# Nanobody variants against a death-on-curing toxin

The target is a bacterial death-on-curing family toxin from a type II toxin-antitoxin system.

Target sequence: MNGEYTFLTYDDVLELHGDMIRHFGGSPGLRDQGLLESALAQPMQSFGGQYVHENIFDMAAAYCFHIAKNHPFVDGNKRTAAYAALIFFGANGIQMSPDPEDFARVVNDVAAGAMSKEALTEYFRKHAAGS

Starting nanobody, numbered sequentially along the chain: QVQLVESGGGLVQTGGSLRLSCAASGRTRLIYAMGWFRQAPGKEREFVSSINWYNGNTFYANSVKGRFTISRDNAKNTVYLQMNSLKAEDTAVYYCAASLTSGLRDYDLDLVSYWGQGTQVTVSS

All structures and binding outcomes here are computed, and none has been checked by experiment.

## T101E

What does T101E, in the nanobody's CDR3 loop, do?

The variant is less likely to bind, by the model. Neither it nor the starting design docks convincingly, so contacts cannot say why. The start remains the reference, the best design so far, on which each variant is built.

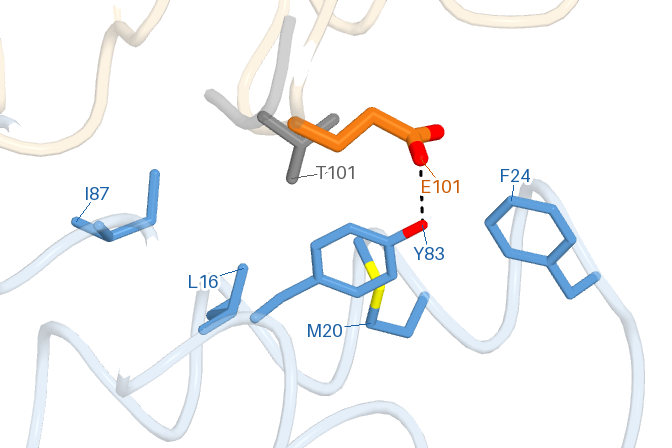
T101E near target M20, F24 and Y83, with the old side chain gray, the new one orange and target residues blue. Each close-up shows one of several predicted models, with close polar atoms joined by dashes; the description keeps to bonds found in a majority of the models.

## L30R

How does L30R fare in CDR1?

The modelled interaction gets weaker. A hydrophobic side chain becomes long and positive, but without a reliable pose the cause is unclear. L30 stays.

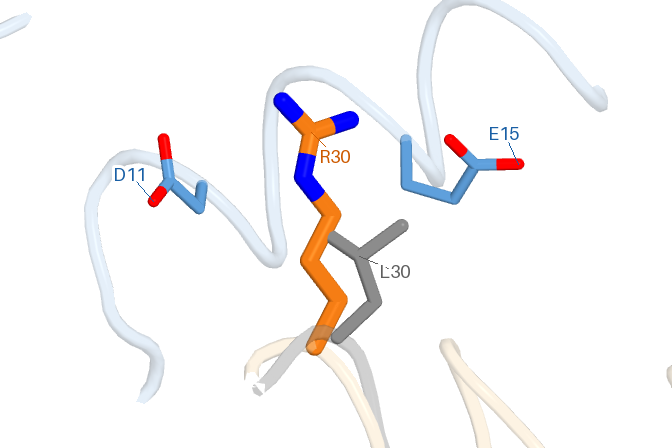
L30R near target D11 and E15, with the old binder laid onto the new pose.

## V112P

What follows from V112P in CDR3?

Predicted binding is about the same. Proline restricts the backbone, yet the nanobody still has no settled position on the target. The reference keeps V112.

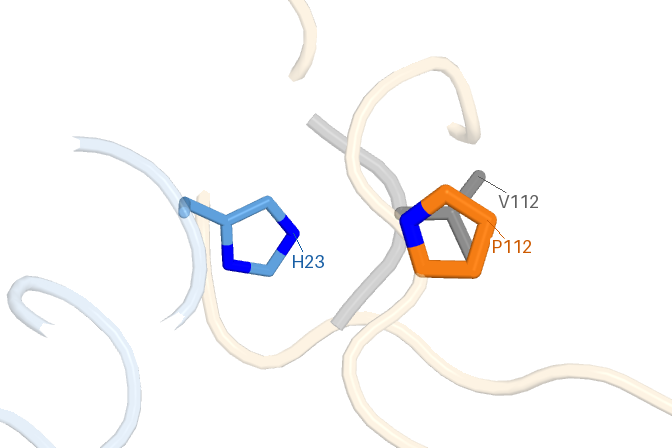
V112P beside target H23.

## R27Q+Y114D

What happens with R27Q in CDR1 and Y114D in CDR3?

By the model, the variant is less likely to bind. Both mutations make the nanobody more negative, but docking remains uncertain and their effects cannot be separated. Neither is kept.

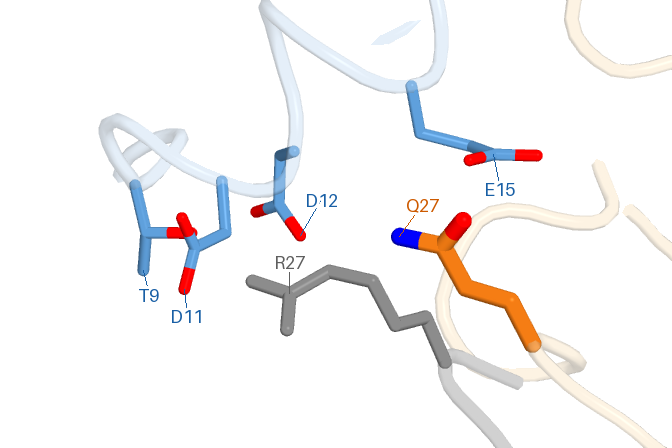
R27Q near target D11, D12 and E15.

## S113E

Where does S113E, in CDR3, lead?

It makes the modelled interaction weaker and is dropped. A small polar side chain becomes acidic, with no dependable pose to explain the result.

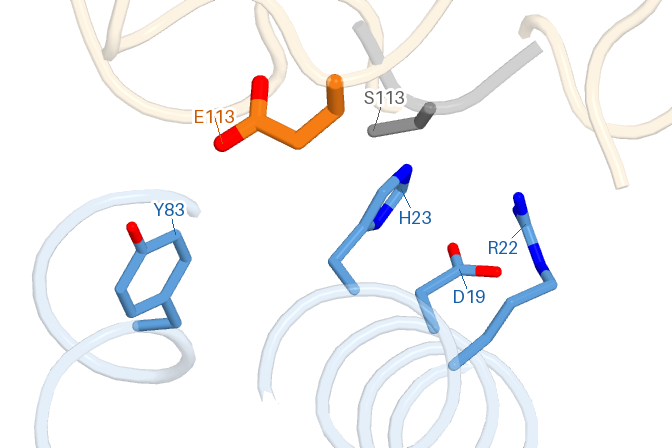
S113E near target D19, R22 and H23.

## L100I+L109R

How do the CDR3 mutations L100I+L109R compare with the reference?

This variant is more likely to bind, by the model. A credible pose now appears, with I100 resting against target D19, while R109 makes no lasting contact. Isoleucine's branching might steady the loop, or arginine might suit an exposed site better than leucine, but neither is tested alone. The pair is carried forward.

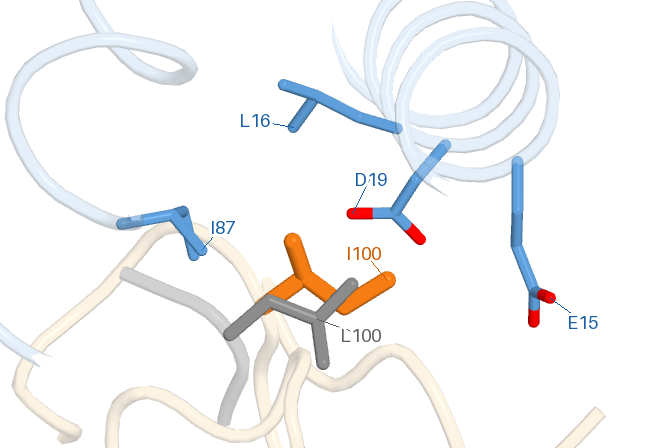
L100I near target E15, L16, D19 and I87.

## Y54R

What is the effect of Y54R in CDR2?

The modelled interaction gets stronger. Y54 lay against target G90 and made a backbone hydrogen bond to target Q95, whereas R54 packs against target L86. Arginine's flexible carbon chain may fit this helix surface better than a rigid ring, though the contacts alone do not clearly explain the gain. R54 joins the reference.

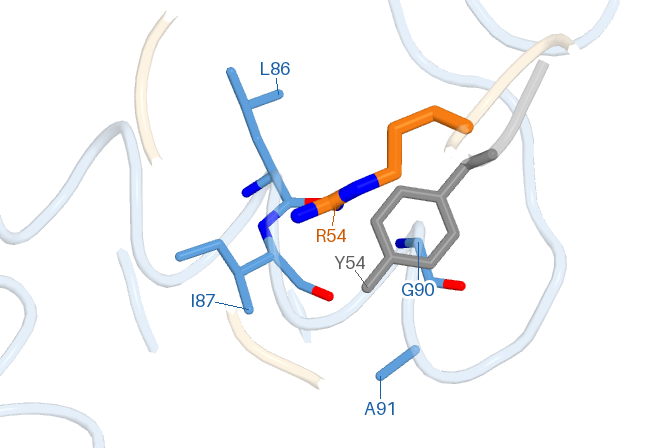
Y54R near target L86, G90 and A91.

## T101S

What does T101S do to CDR3?

It leaves the nanobody far less likely to bind, by the model. T101 packs against target M20 and Y83 and makes a backbone hydrogen bond to that tyrosine. With serine, no reliable pose remains. The missing methyl group probably helped fill this hydrophobic site or shape the loop, so threonine stays.

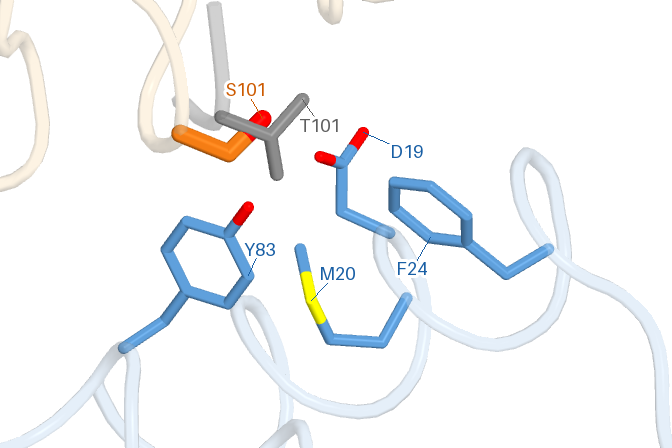
T101S near target M20, F24 and Y83.

## L30P

How does CDR1 respond to L30P?

The modelled interaction gets much weaker. L30 lies against target D12, E15 and I87, while the proline variant has no convincing placement. Since arginine also did worse here, the position seems to favor leucine's hydrophobic reach, and proline may additionally distort the loop. L30 is retained.

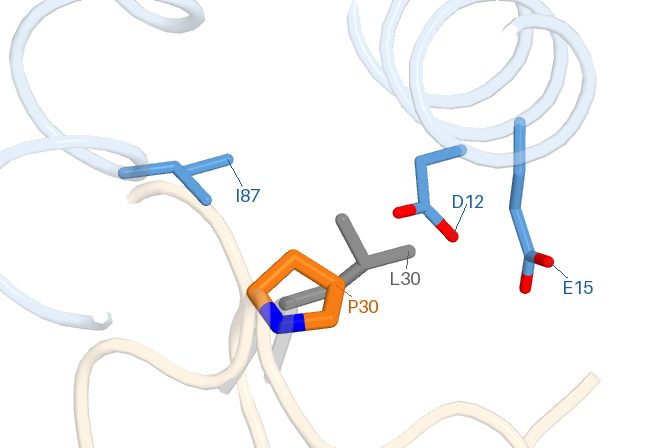
L30P near target D12, E15 and I87, with the variant laid onto the earlier design's pose.

## T28I+I100L

What comes of pairing T28I in CDR1 with I100L in CDR3?

The model makes this variant less likely to bind. Position 28 has no persistent target contact with either side chain. I100 touches target L16 and D19, but leucine keeps only D19. Lost hydrophobic packing is a plausible cause, although T28I could contribute. Both are discarded.

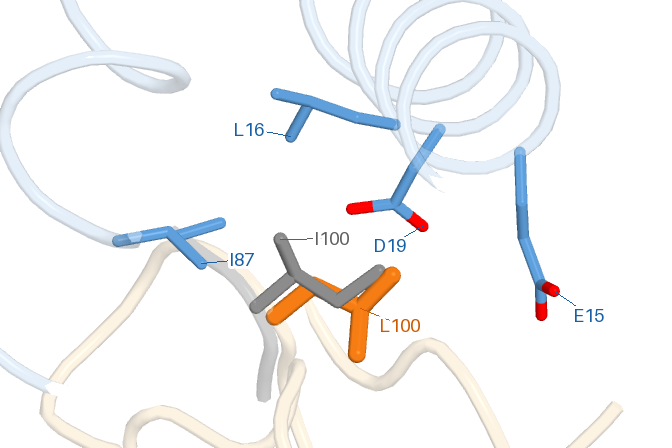
I100L near target L16 and D19.

## T101F

What about T101F in CDR3?

The modelled interaction becomes far weaker. Threonine's contacts with target M20 and Y83 give way to uncertain docking. Phenylalanine is hydrophobic but probably too bulky, and together with the serine result this suggests a close fit. The reference is unchanged.

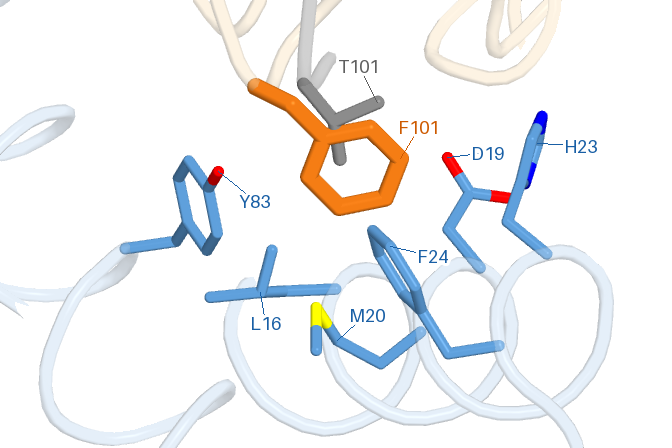
T101F near target M20, F24 and Y83.

## T101E on the current reference

How does T101E behave in this background?

The variant is much less likely to bind, by the model. The pose in which T101 meets target M20 and Y83 is no longer supported. Glutamate would bring a charge to largely nonpolar surroundings. Smaller, larger and charged replacements all point to a need for threonine's compact, branched shape, and T101 remains.

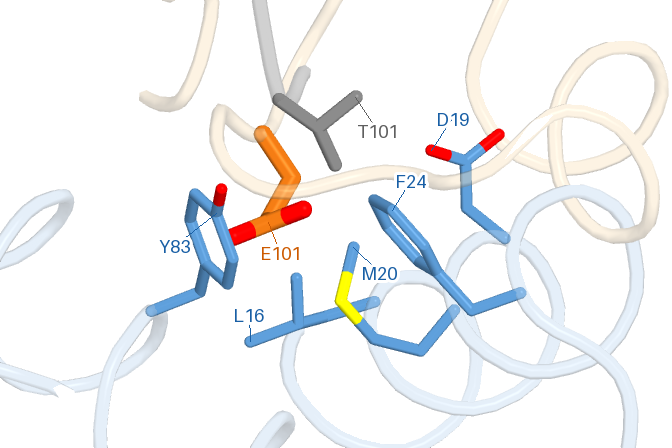
T101E near target M20 and Y83, with the variant laid onto the earlier design's pose.

## I100Y

What changes with I100Y in CDR3?

The modelled interaction gets stronger. I100 touched target L16 and D19, whereas Y100 packs against target I87, and the whole pose shifts. Binder R27, L30 and Y32 gain packing against target E15, L8 and G90, respectively. Binder R29, L30 and N55 lose packing against target D12, E15 and Q95. The broad ring may suit the hydrophobic surface, though the benefit could come from the wider rearrangement. Y100 is adopted.

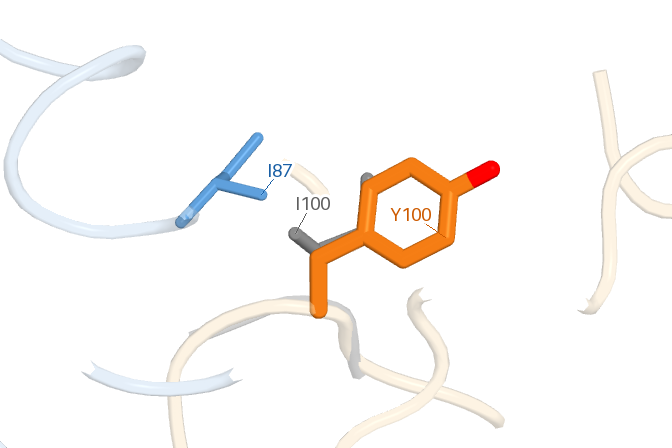
I100Y beside target I87, with the old binder laid onto the new pose.

## V112I

How does V112I, also in CDR3, fare?

By the model, the nanobody is now more likely to bind. Isoleucine keeps valine's contacts with target D19 and Y83 and also reaches M20 and H23, so its extra carbon seems to fill available space. Binder L111 loses contacts with target H23 and F24. Meanwhile, binder S102 packs against target Q95, and binder G103 and D106 hydrogen-bond to it. This variant becomes the reference.

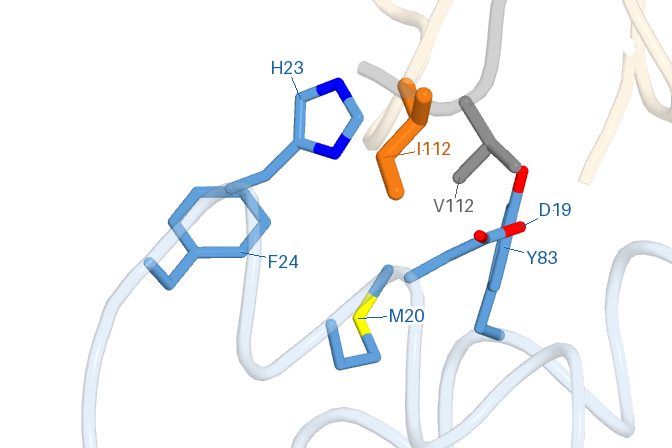
V112I among target D19, M20, H23 and Y83.

## R29Y

What does R29Y do in CDR1?

It makes the modelled interaction much weaker. R29 forms a salt bridge with target D12 and a hydrogen bond to the backbone of target F7. Tyrosine touches target T6 and hydrogen-bonds to D12, but cannot pair charges with it, which probably matters. Farther away, binder S102 and D106 lose target Q95, and binder R109 loses its hydrogen bond to the target S97 backbone. R29 stays.

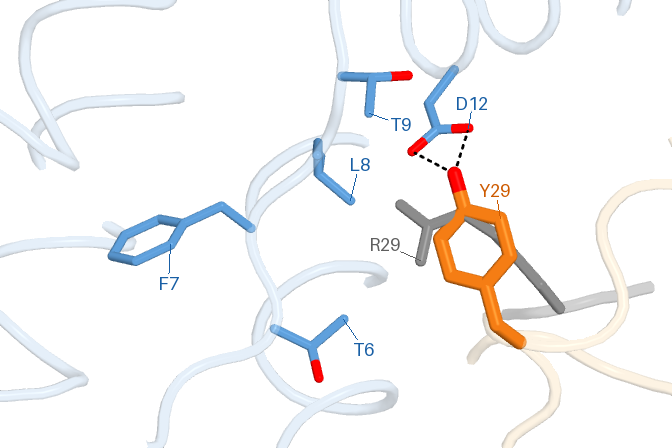
R29Y near target T6, F7 and D12.

## Y32M+S102M

What results from Y32M in CDR1 together with S102M in CDR3?

The variant is far less likely to bind, by the model. Y32 spans target G90, G93 and Q95, while methionine retains only G90. M102 merely grazes target Q95, where serine packed. Binder G103 loses its hydrogen bond there, and binder L30 leaves target L8 and I87. A flat ring may cover the glycines better, and methionine may crowd position 102, but the effects are not separated. Neither mutation is kept.

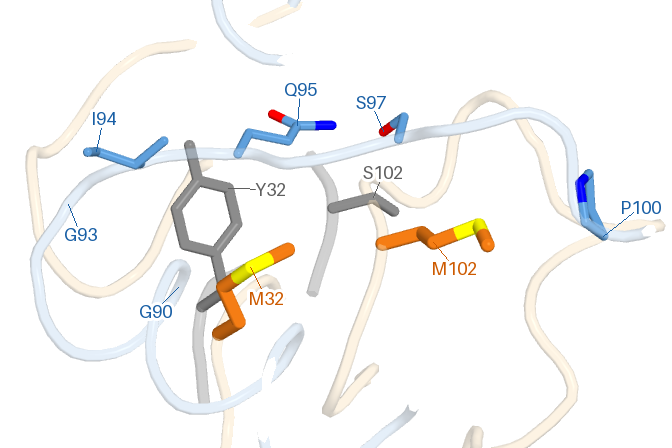
Y32M+S102M near target G90, G93 and Q95.

## R27Y

How does R27Y in CDR1 turn out?

The modelled interaction gets stronger. R27 packed against target D11, D12 and E15, forming salt bridges with D12 and E15. Tyrosine still packs against those two and hydrogen-bonds to D12, including its backbone. Binder Q1 and R109 gain packing against target R22 and P100, respectively, while binder R29 and L30 lose target F7 and L8. A ring with a hydroxyl apparently more than compensates for the lost charge. Y27 enters the reference.

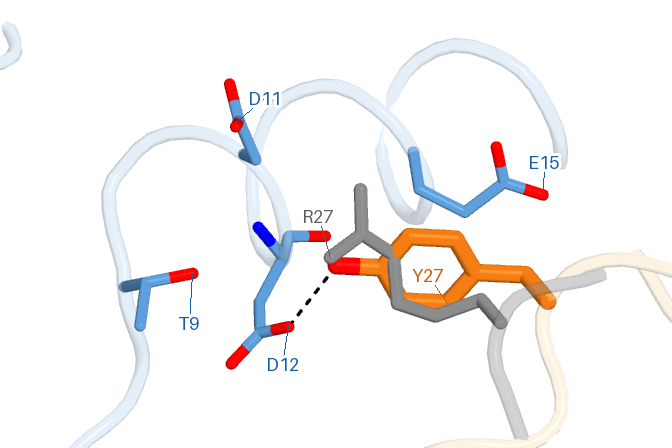
R27Y near target D11, D12 and E15.

## S102T+D108G

What is the effect of S102T+D108G in CDR3?

By the model, binding becomes much less likely. S102 packed against target Q95, but threonine only brushes Q95 and S97. D108's faint contact with target P100 disappears. New contacts elsewhere, including a hydrogen bond from binder Y100 to target D19, accompany losses by binder Q1, Y32 and Y100. Threonine may crowd the site, as methionine might have, or glycine may loosen the loop. The pair is set aside.

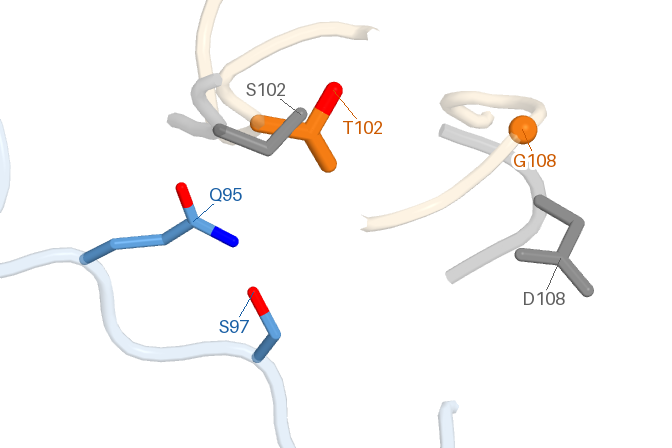
S102T+D108G near target Q95 and S97.

## The best design

The best design carries R27Y+Y54R+L100Y+L109R+V112I. By the model, it is far more likely to bind than the start, and its interface is confidently predicted.

Final sequence: QVQLVESGGGLVQTGGSLRLSCAASGYTRLIYAMGWFRQAPGKEREFVSSINWRNGNTFYANSVKGRFTISRDNAKNTVYLQMNSLKAEDTAVYYCAASYTSGLRDYDRDLISYWGQGTQVTVSS

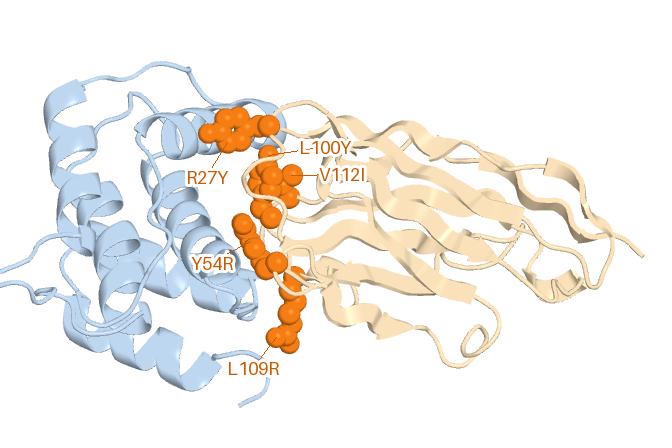
The final complex, with the target pale blue, the binder pale orange and side chains that differ from the start as orange spheres.

## What does this target want from a binder?

The predictions favor close CDR3 packing over the target's helices. Binder Y100 covers target L16, Y83 and I87 with an aromatic ring. Compact, branched T101 sits against target Y83, L86 and I87, and hydrophobic I112 meets target D19, M20, H23 and Y83.

At the acidic patch around target D12 and E15, they favor tyrosine at binder position 27, arginine's salt bridge at 29 and leucine at 30. Arginine is also preferred to tyrosine at binder position 54, finally resting on target A91.

Around target Q95, the favored arrangement has the binder's Y32 ring, a small S102, and hydrogen bonds from G103 and D106, with R109 reaching target S97 and P100. Support for these individual side chains is less direct, coming from paired mutations or contacts alone.

The predictions argue against shrinking, enlarging or charging binder T101, placing proline or arginine at 30, and trading R29 for tyrosine. Both pairs that enlarge S102 also fare poorly. Charge pairing needs judging site by site, since replacing arginine with tyrosine helps the modelled interaction at 27 and greatly weakens it at 29.